The starting design was an 84-residue minibinder, modelled with its first helix and the preceding loop lying across the helices and strands of UPF0225 protein CMH17_00460, from Gammaproteobacteria.

Target sequence: MSDQDCPCLSGKTYQDCCGLLHQGKQTAVTAEQLMRSRYSAFVMKQSNYLQTTLHPSQRQPDDTNSLQQTMQTTQWLGLTIIEHSQDGDEAEVEFIAFYLDNPMGQLHERSRFCRQDGLWFYLDGEFLPPIKLGRNDKCICGSGKKLKRCHG

Starting binder sequence: KKKKKKERYSSFFFIEMLKKYRQIVKQIKENEDDDDVIDEIVEEFILNDKQLEMFDRLIELQYPGRINSKERKKLIRVIDKKKQ

Here is the predicted structure of the unmutated complex.
Amino acid sequence: MSDQDCPCLSGKTYQDCCGLLHQGKQTAVTAEQLMRSRYSAFVMKQSNYLQTTLHPSQRQPDDTNSLQQTMQTTQWLGLTIIEHSQDGDEAEVEFIAFYLDNPMGQLHERSRFCRQDGLWFYLDGEFLPPIKLGRNDKCICGSGKKLKRCHG
Amino acid sequence: KKKKKKERYSSFFFIEMLKKYRQIVKQIKENEDDDDVIDEIVEEFILNDKQLEMFDRLIELQYPGRINSKERKKLIRVIDKKKQ
């Protein structure tokens, strides 16, 4: 793997993909792009980006501490986008983010987004059941190993 | 208190609750024959109504998916005790 592959697994480098959004050189033009950039921000520990792209109505007093703890204690393994849709200034993205845990963690979420003043924000999500992964399936990390011999 | 069929939360909240959930499950597994020890340990968790609702959802969704029926009953009992 390239040392600079974007964590969102778009196939682009970080600096040509989510890094542009994290540096403020671009803003997300779709909710799907925002969601990918937020996943990359968790991986790259870009806590300010995560706070500013969370809609103000959803912010909680202790978000900064909770966010930093999550980023310090969570190792992300991969991202799969299942589905996304947009209707005007509202959008949804369904995805699974995988993280290191025993057994391997899954964040299976159908997330809501809204656009206000030309900017997309994450609102909240509906959490869905984890998917069942076969022990002999290839690991989602891309190693080429079976799940039971990698992150299973 | 939420009345909707669909529970909606931020990813931060969900991940935080998953970590607390796994801590409780770990204690249940490590102390399987001593409900008093389990109750003492879980008593130290401060959980509000929103967090207890999320625990119900996590149990319903089978996160994580590796608890047996005995452990599930103990988990439900512990969470119900916190709701009182």

All structures and outcomes here were computed, and none was measured.

In the binder's loop, Arg8 formed a salt bridge with target Asp124, and Tyr9 made a backbone hydrogen bond with target Gly125. On the first helix, Ser11 hydrogen-bonded to target Glu109 and Tyr122, Phe12 and Ile15 lay against a largely nonpolar surface, and Arg22 paired with target Asp101. The binder's third helix covered the target from Phe127 to Pro130. Each round began from the best design so far, called the template.

Round 1 changed binder phenylalanine 12 to glutamate, and the variant was predicted to bind better than the starting design. The ring had rested among target Phe42, Leu50, Leu54 and Leu67. Glutamate still touched Phe42 and Leu67 and added a salt bridge with target Arg38, suggesting that this greasy patch rewarded a charge able to reach the arginine. The variant became the template.

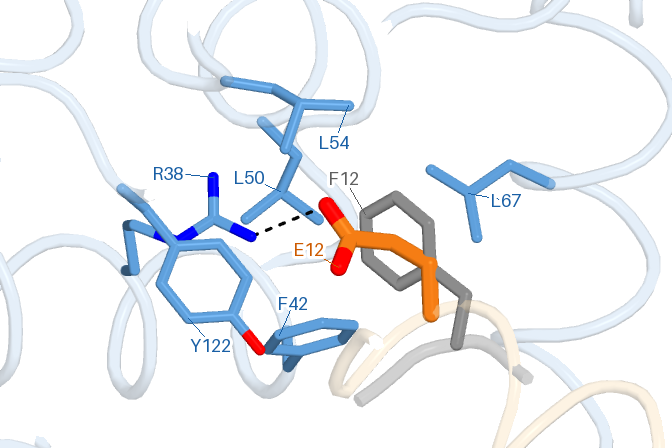
Phenylalanine 12 to glutamate, with the old side chain gray, the new one orange, and target residues including Arg38, Phe42 and Leu67 blue. In every panel, a dashed line is a polar contact in that particular model; only those that persist from model to model count as bonds in the text.

With arginine 8 to glutamine, tyrosine 9 to alanine and leucine 18 to phenylalanine in round 2, the binder's predicted hold loosened sharply. The variant could not be placed reliably. It lacked the side chains that had met target Asp124 and Phe127, a plausible cause, though the bulkier replacement for the leucine beside target Tyr99 may also have mattered.

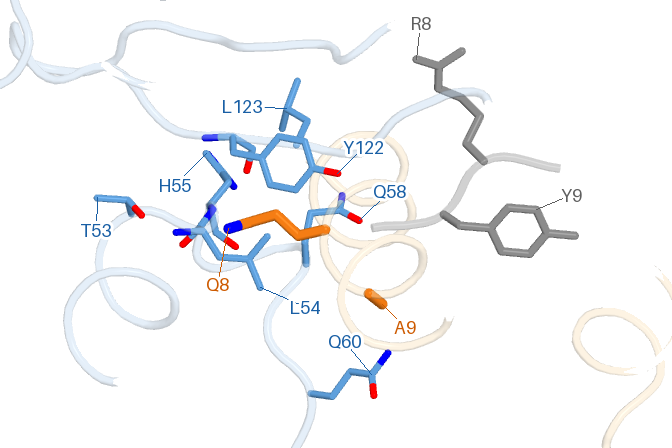
Arginine 8 to glutamine and tyrosine 9 to alanine, laid onto the template's pose near target Gln58, Tyr122 and Leu123.

In round 3, a binder with arginine 8 to asparagine, tyrosine 9 to tryptophan and serine 10 to glycine lost heavily to the template on predicted affinity. Its position on the target was again uncertain. The original loop had followed the target strand from Tyr122 to Phe127, and removing its arginine while adding bulk and a flexible glycine may have upset that fit.

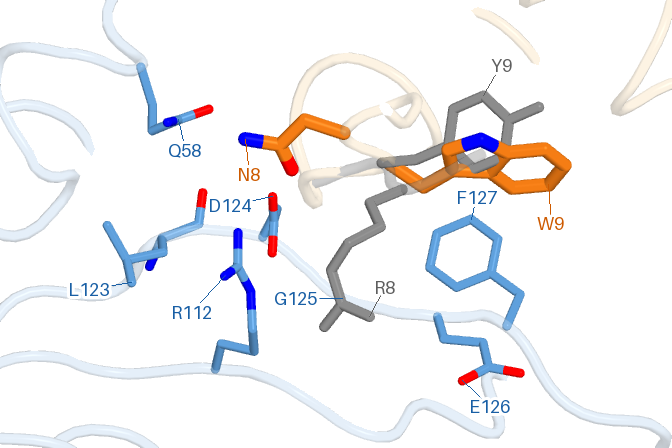
Tyrosine 9 to tryptophan and arginine 8 to asparagine, laid onto the template's pose beside target Asp124, Gly125 and Phe127.

Round 4 changed binder arginine 8 to glutamine, glutamine 62 to methionine and arginine 66 to glutamine, which, per the model, probably impaired recognition. Salt bridges to target Asp124 and Asp101 disappeared, and Met62 exchanged hydrogen bonds with target Tyr99 and Gln106 for contact with Pro130. The lost charge pairs were a likely cost, but neither was tested alone.

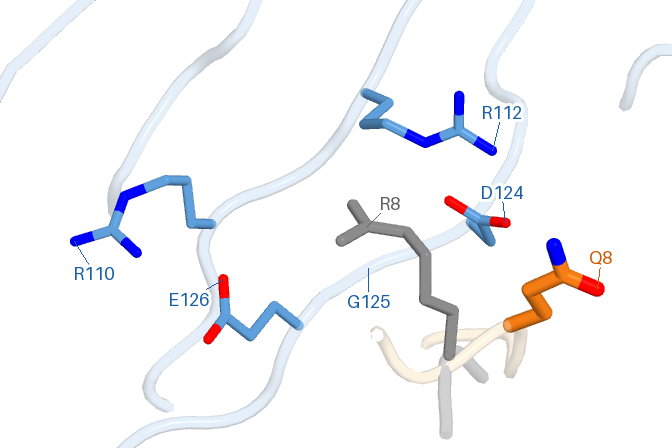
Arginine 8 to glutamine, with target Arg112, Asp124 and Gly125.

After isoleucine 15 to leucine in round 5, the binder's modelled grip was about as tight as before. Both isomers nestled against target Phe42, Thr70 and Trp76, so the site apparently accepted either branching pattern. The template kept isoleucine.

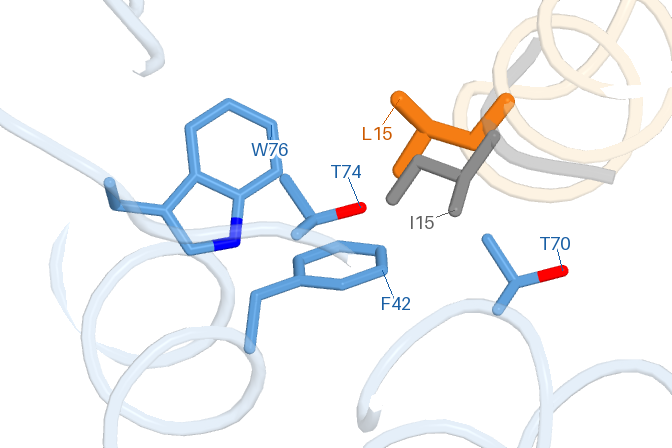
Isoleucine 15 to leucine, among target Phe42, Thr70, Thr74 and Trp76.

Round 6 combined glutamate 12 to tryptophan, lysine 19 to threonine and leucine 61 to methionine, giving a binder expected to bind worse than the template. Tryptophan spread toward target Gln51, Leu54 and Asp63 but gave up Arg38 and Phe42, while binder Ser11 lost a hydrogen bond to target Tyr122. New contacts from Thr19 to target Thr73, and from Met61 to target Phe127 and Pro130, seemingly did not compensate.

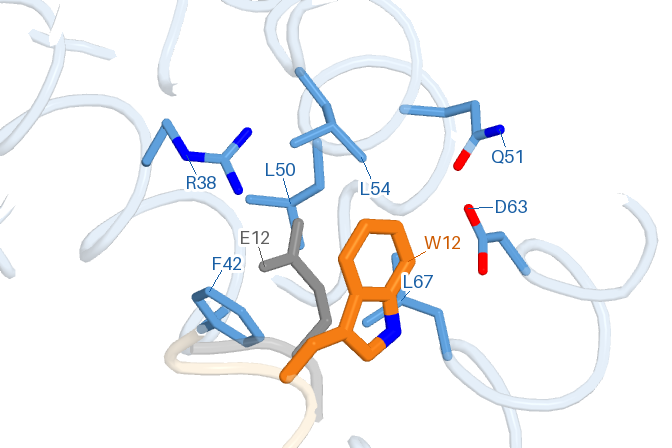
Glutamate 12 to tryptophan, with target Arg38, Gln51, Leu54 and Asp63.

With tyrosine 9 to leucine in round 7, the binder's computed hold loosened. Leucine preserved the backbone bond to target Gly125 and still touched Phe127, although binder Leu61 parted from target Pro129. The local contacts did not explain the drop, but an aromatic ring may suit Phe127 better than a branched chain does.

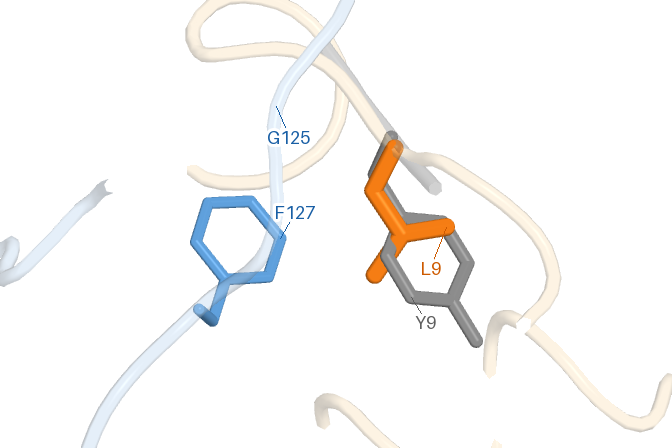
Tyrosine 9 to leucine, beside target Gly125 and Phe127.

In round 8, the binder carrying isoleucine 15 to tyrosine lost to the template on predicted affinity. Tyrosine reached target Tyr99 and Leu107 and hydrogen-bonded to Thr74, but left Phe42, and binder Arg66 lost its salt bridge with target Asp101. Leucine had lost that bridge too without penalty, so the ring's bulk or its departure from Phe42 was the likelier cause.

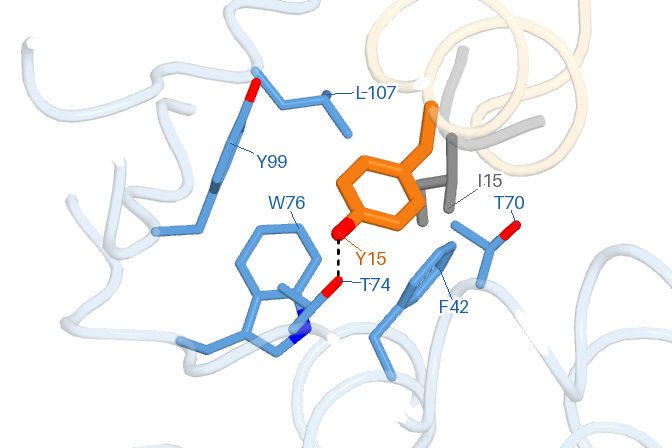
Isoleucine 15 to tyrosine, with target Phe42, Thr74, Tyr99 and Leu107.

Round 9 changed binder glutamate 7 to aspartate, leucine 18 to proline and arginine 66 to glutamate, and the model indicated that recognition was probably severely impaired. No dependable arrangement emerged. Proline could have distorted the first helix where it met target Tyr99, and Glu66 put a negative charge where arginine had paired with target Asp101.

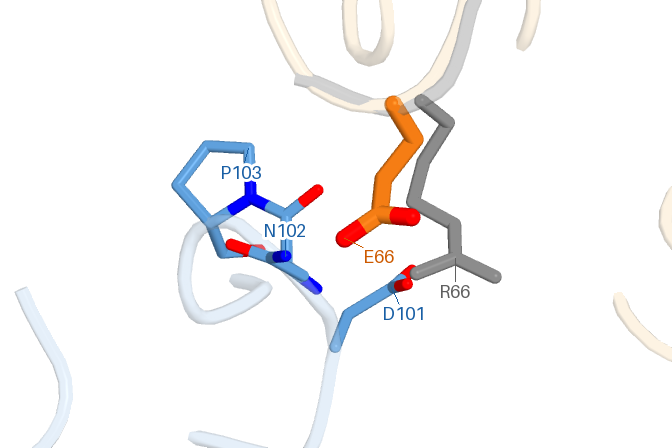
Arginine 66 to glutamate, laid onto the template's pose near target Asp101, Asn102 and Pro103.

Following glutamate 12 to methionine, leucine 18 to alanine and arginine 57 to tyrosine in round 10, the binder's predicted grip was essentially unchanged, and the template stood. Met12 lay against target Leu67 and Thr70 without the Arg38 bridge, and Ala18 only grazed target Tyr99. Tyr57 kept a hydrogen bond to the backbone of target Phe127 and also leaned on that residue. Gains may have offset losses, and in this combination the bridge was dispensable.

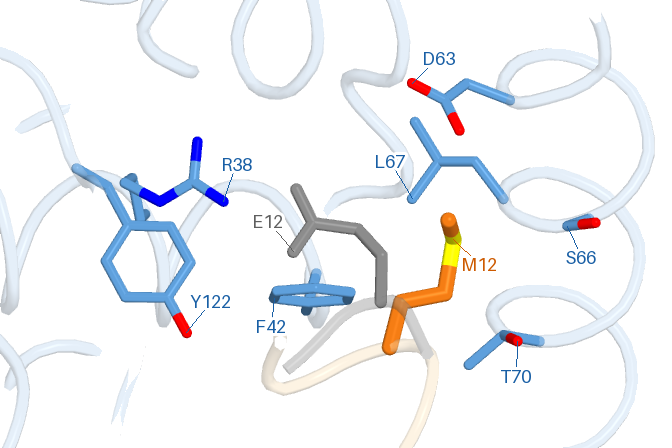
Glutamate 12 to methionine, with target Arg38, Leu67 and Thr70.

Round 11 brought glutamate 12 to glutamine, lysine 19 to glutamine and arginine 57 to glutamine, and this binder was computed to bind worse than the template. Gln12, similar in shape to glutamate but neutral, lost target Arg38 and Phe42. Gln19 stayed against target Thr70, while Gln57 gave up the hydrogen bond to target Phe127. The result fitted a role for the charge at position 12 without isolating it.

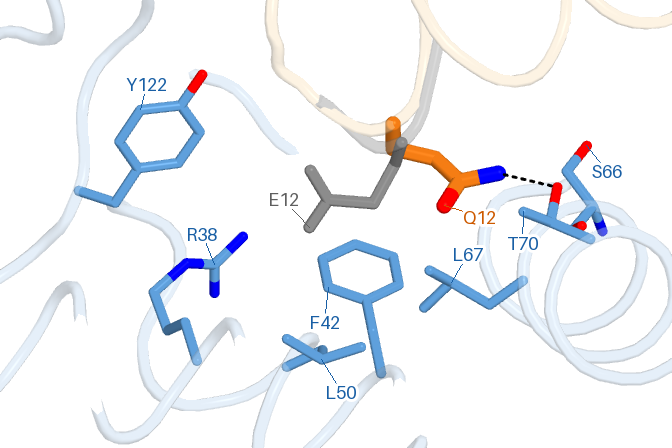
Glutamate 12 to glutamine, with target Arg38, Phe42 and Leu67.

With glutamate 12 to arginine in round 12, the binder's modelled hold slackened. Arginine found a salt bridge with target Asp63 and a hydrogen bond with target Ser66, but abandoned Arg38 and Phe42. The two salt bridges were apparently not interchangeable, perhaps because only glutamate made its pair while staying against Phe42.

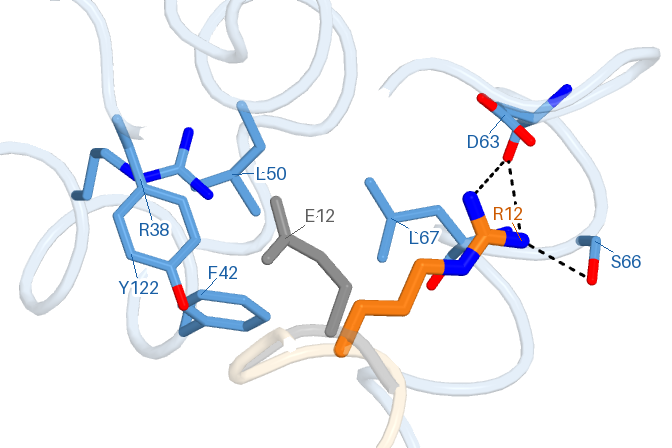
Glutamate 12 to arginine, with target Arg38, Phe42, Asp63 and Ser66.

In round 13, a binder with isoleucine 15 to leucine, arginine 57 to glutamate and glutamine 62 to leucine won on predicted affinity and became the template. Leu15 kept target Phe42, Thr70 and Trp76. Positions 57 and 62 lost their hydrogen bonds and now merely brushed target Phe127 and Tyr99, respectively, so the contacts did not explain the gain. Because Leu15 alone had been neutral, the benefit presumably required one or both of the other substitutions.

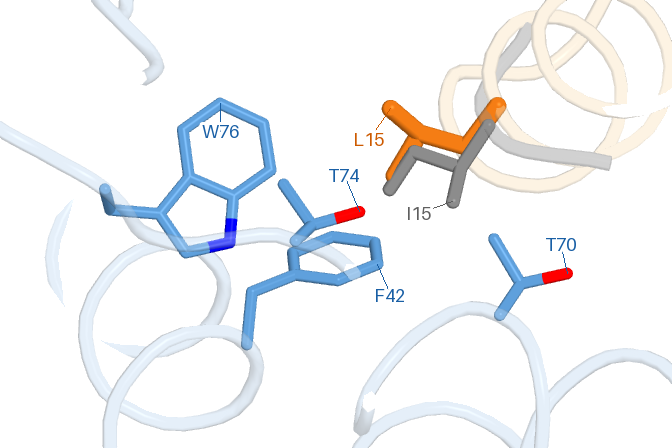
Isoleucine 15 to leucine, with target Phe42, Thr70 and Trp76.

Round 14 changed binder glutamate 7 to aspartate, arginine 8 to proline and leucine 61 to tyrosine, which by prediction probably did great harm to recognition. Asp7 had no lasting partner, and Pro8 touched target Asp124 without a salt bridge, losing Arg112 and Gly125. Tyr61 covered more of the target between Phe127 and Pro130, yet any benefit seemed outweighed, possibly by the lost charge and the proline's rigid backbone.

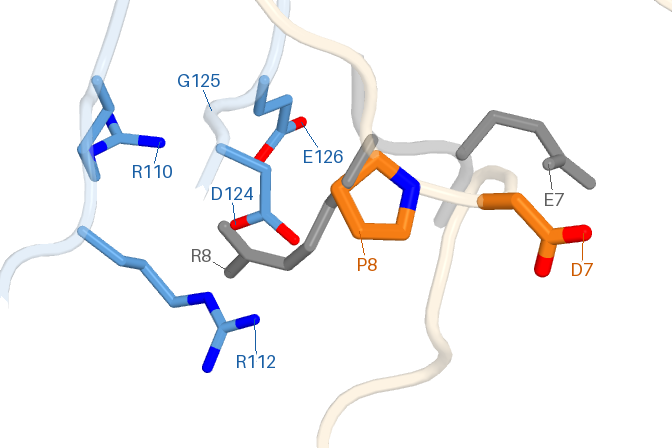
Arginine 8 to proline and glutamate 7 to aspartate, near target Arg112, Asp124 and Glu126.

When round 15 applied tyrosine 9 to leucine to the newer template, the binder's predicted grip was far looser than before. Contacts with target Gly125 and Phe127 again survived, but binder Met54 left Phe127 and binder Arg66 lost its hydrogen bond to target Pro103. The repeated decline suggested that the tyrosine side chain mattered beyond its backbone pairing.

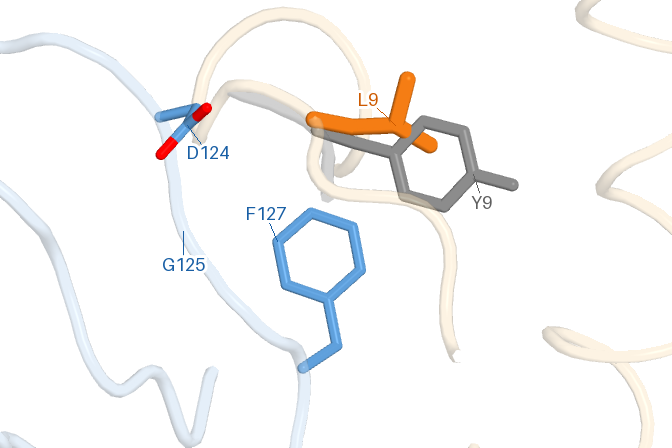
Tyrosine 9 to leucine, with target Asp124, Gly125 and Phe127.

Round 16 combined serine 10 to threonine, serine 11 to threonine and phenylalanine 13 to leucine, and the binder was predicted to bind better than the template, which it replaced. Thr11 retained the hydrogen bonds to target Glu109 and Tyr122 and added close packing against Tyr122, while binder Leu15 reached target Leu107. Thr10 stayed on Tyr122, and position 13 made no stable contact before or after. Adding a methyl at position 11 while keeping the hydroxyl may have filled spare room, though no substitution was isolated.

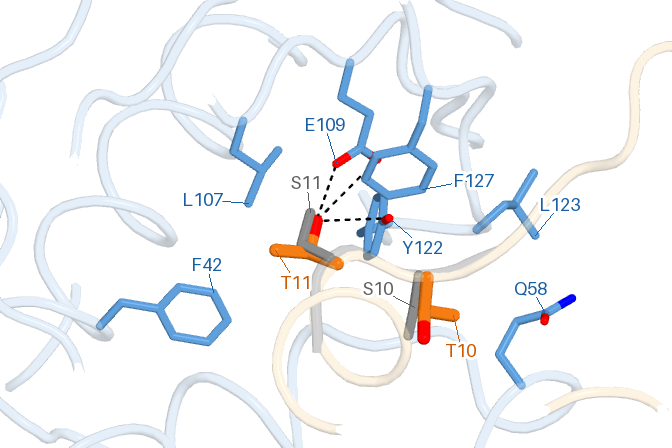
Serine 11 to threonine and serine 10 to threonine, with target Phe42, Glu109 and Tyr122.

With asparagine 48 to isoleucine in round 17, the binder's computed hold loosened greatly. Neither residue steadily touched the target, and the only contact lost was the packing of binder Thr11 against target Tyr122, which hardly explained so large a drop. Asparagine adopts loop conformations that isoleucine tolerates poorly, so the binder's own fold may have suffered.

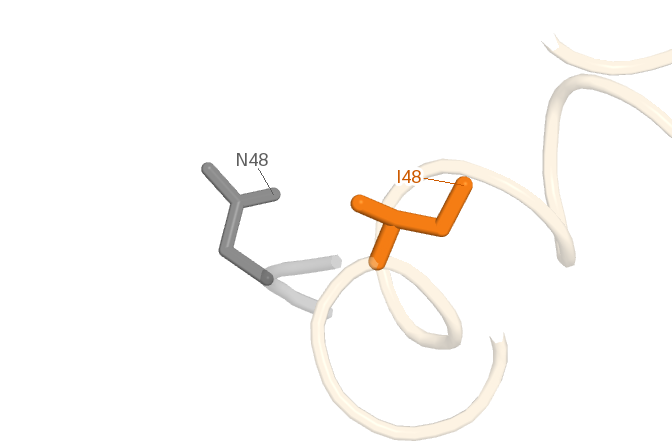
Asparagine 48 to isoleucine, with the old binder laid onto the new pose and no target residue near enough to draw.

In round 18, a binder with tyrosine 9 to leucine, lysine 50 to arginine and lysine 82 to tyrosine fell far behind the template on predicted affinity. Leu9 kept target Gly125 and Phe127, positions 50 and 82 had no persistent target partners, and binder Arg66 lost its packing against target Asp101. Given its earlier results alone, Leu9 was the main suspect.

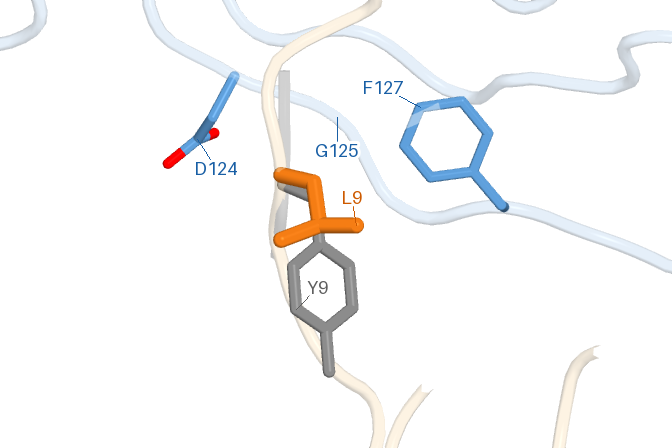
Tyrosine 9 to leucine, next to target Asp124, Gly125 and Phe127.

Round 19 changed binder threonine 11 to leucine, leucine 15 to serine and arginine 66 to leucine, and per the model recognition probably suffered badly. The binder shifted on the target. Leu11 met target Tyr39, Phe42 and Trp76 but lost the hydrogen bonds to Glu109 and Tyr122. Ser15 retained only target Phe42, and Leu66 scarcely reached target Asp101. Each substitution removed chemistry suited to its site, so any could have contributed.

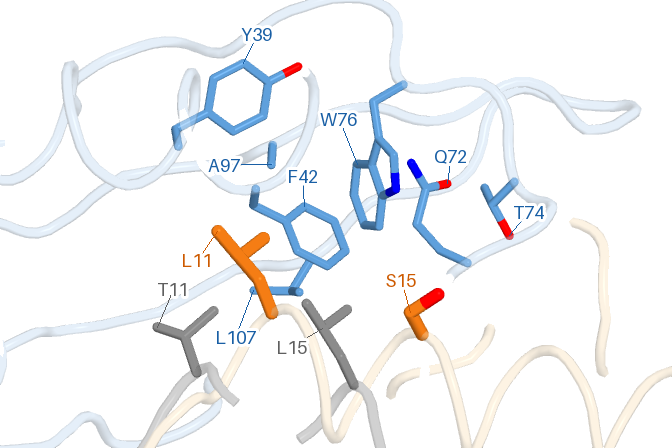
Threonine 11 to leucine and leucine 15 to serine, with target Tyr39, Phe42 and Trp76.

The best design overall came from round 16 and was predicted to bind far better than the start. It carried Glu12 from round 1, Leu15, Glu57 and Leu62 from round 13, and Thr10, Thr11 and Leu13 from round 16.

Final binder sequence: KKKKKKERYTTELFLEMLKKYRQIVKQIKENEDDDDVIDEIVEEFILNDKQLEMFDELIELLYPGRINSKERKKLIRVIDKKKQ

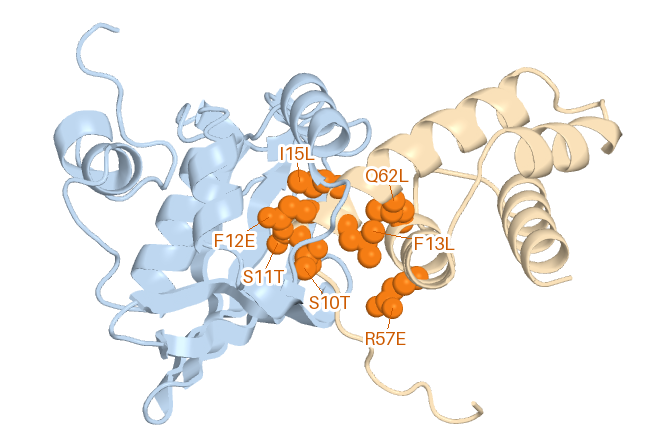
The final complex, with the target pale blue, the binder pale orange and the side chains that differ from the start as orange spheres.

The predictions favored an interface carried by the binder's first helix and the loop before it. In the loop, they preferred arginine at position 8 near target Asp124, although its salt bridge was absent from the final model, and tyrosine at 9 against target Phe127. On the helix, they favored a small hydroxyl-bearing residue at 11 for target Glu109 and Tyr122, and leucine or isoleucine at 15 for target Phe42 and Trp76. Glutamate at 12, paired with target Arg38, was the only substitution shown to help on its own, though methionine was tolerated in one combination. Binder Phe14, Leu18 and Leu61 supplied further nonpolar contact, while Arg22 and Arg66 answered the charge of target Asp101.

The predictions disfavored leucine at binder position 9, arginine at 12, tyrosine at 15 and isoleucine at 48, despite that last position lying off the interface. They also went against every combination that introduced a proline or replaced binder Arg8 or Arg66.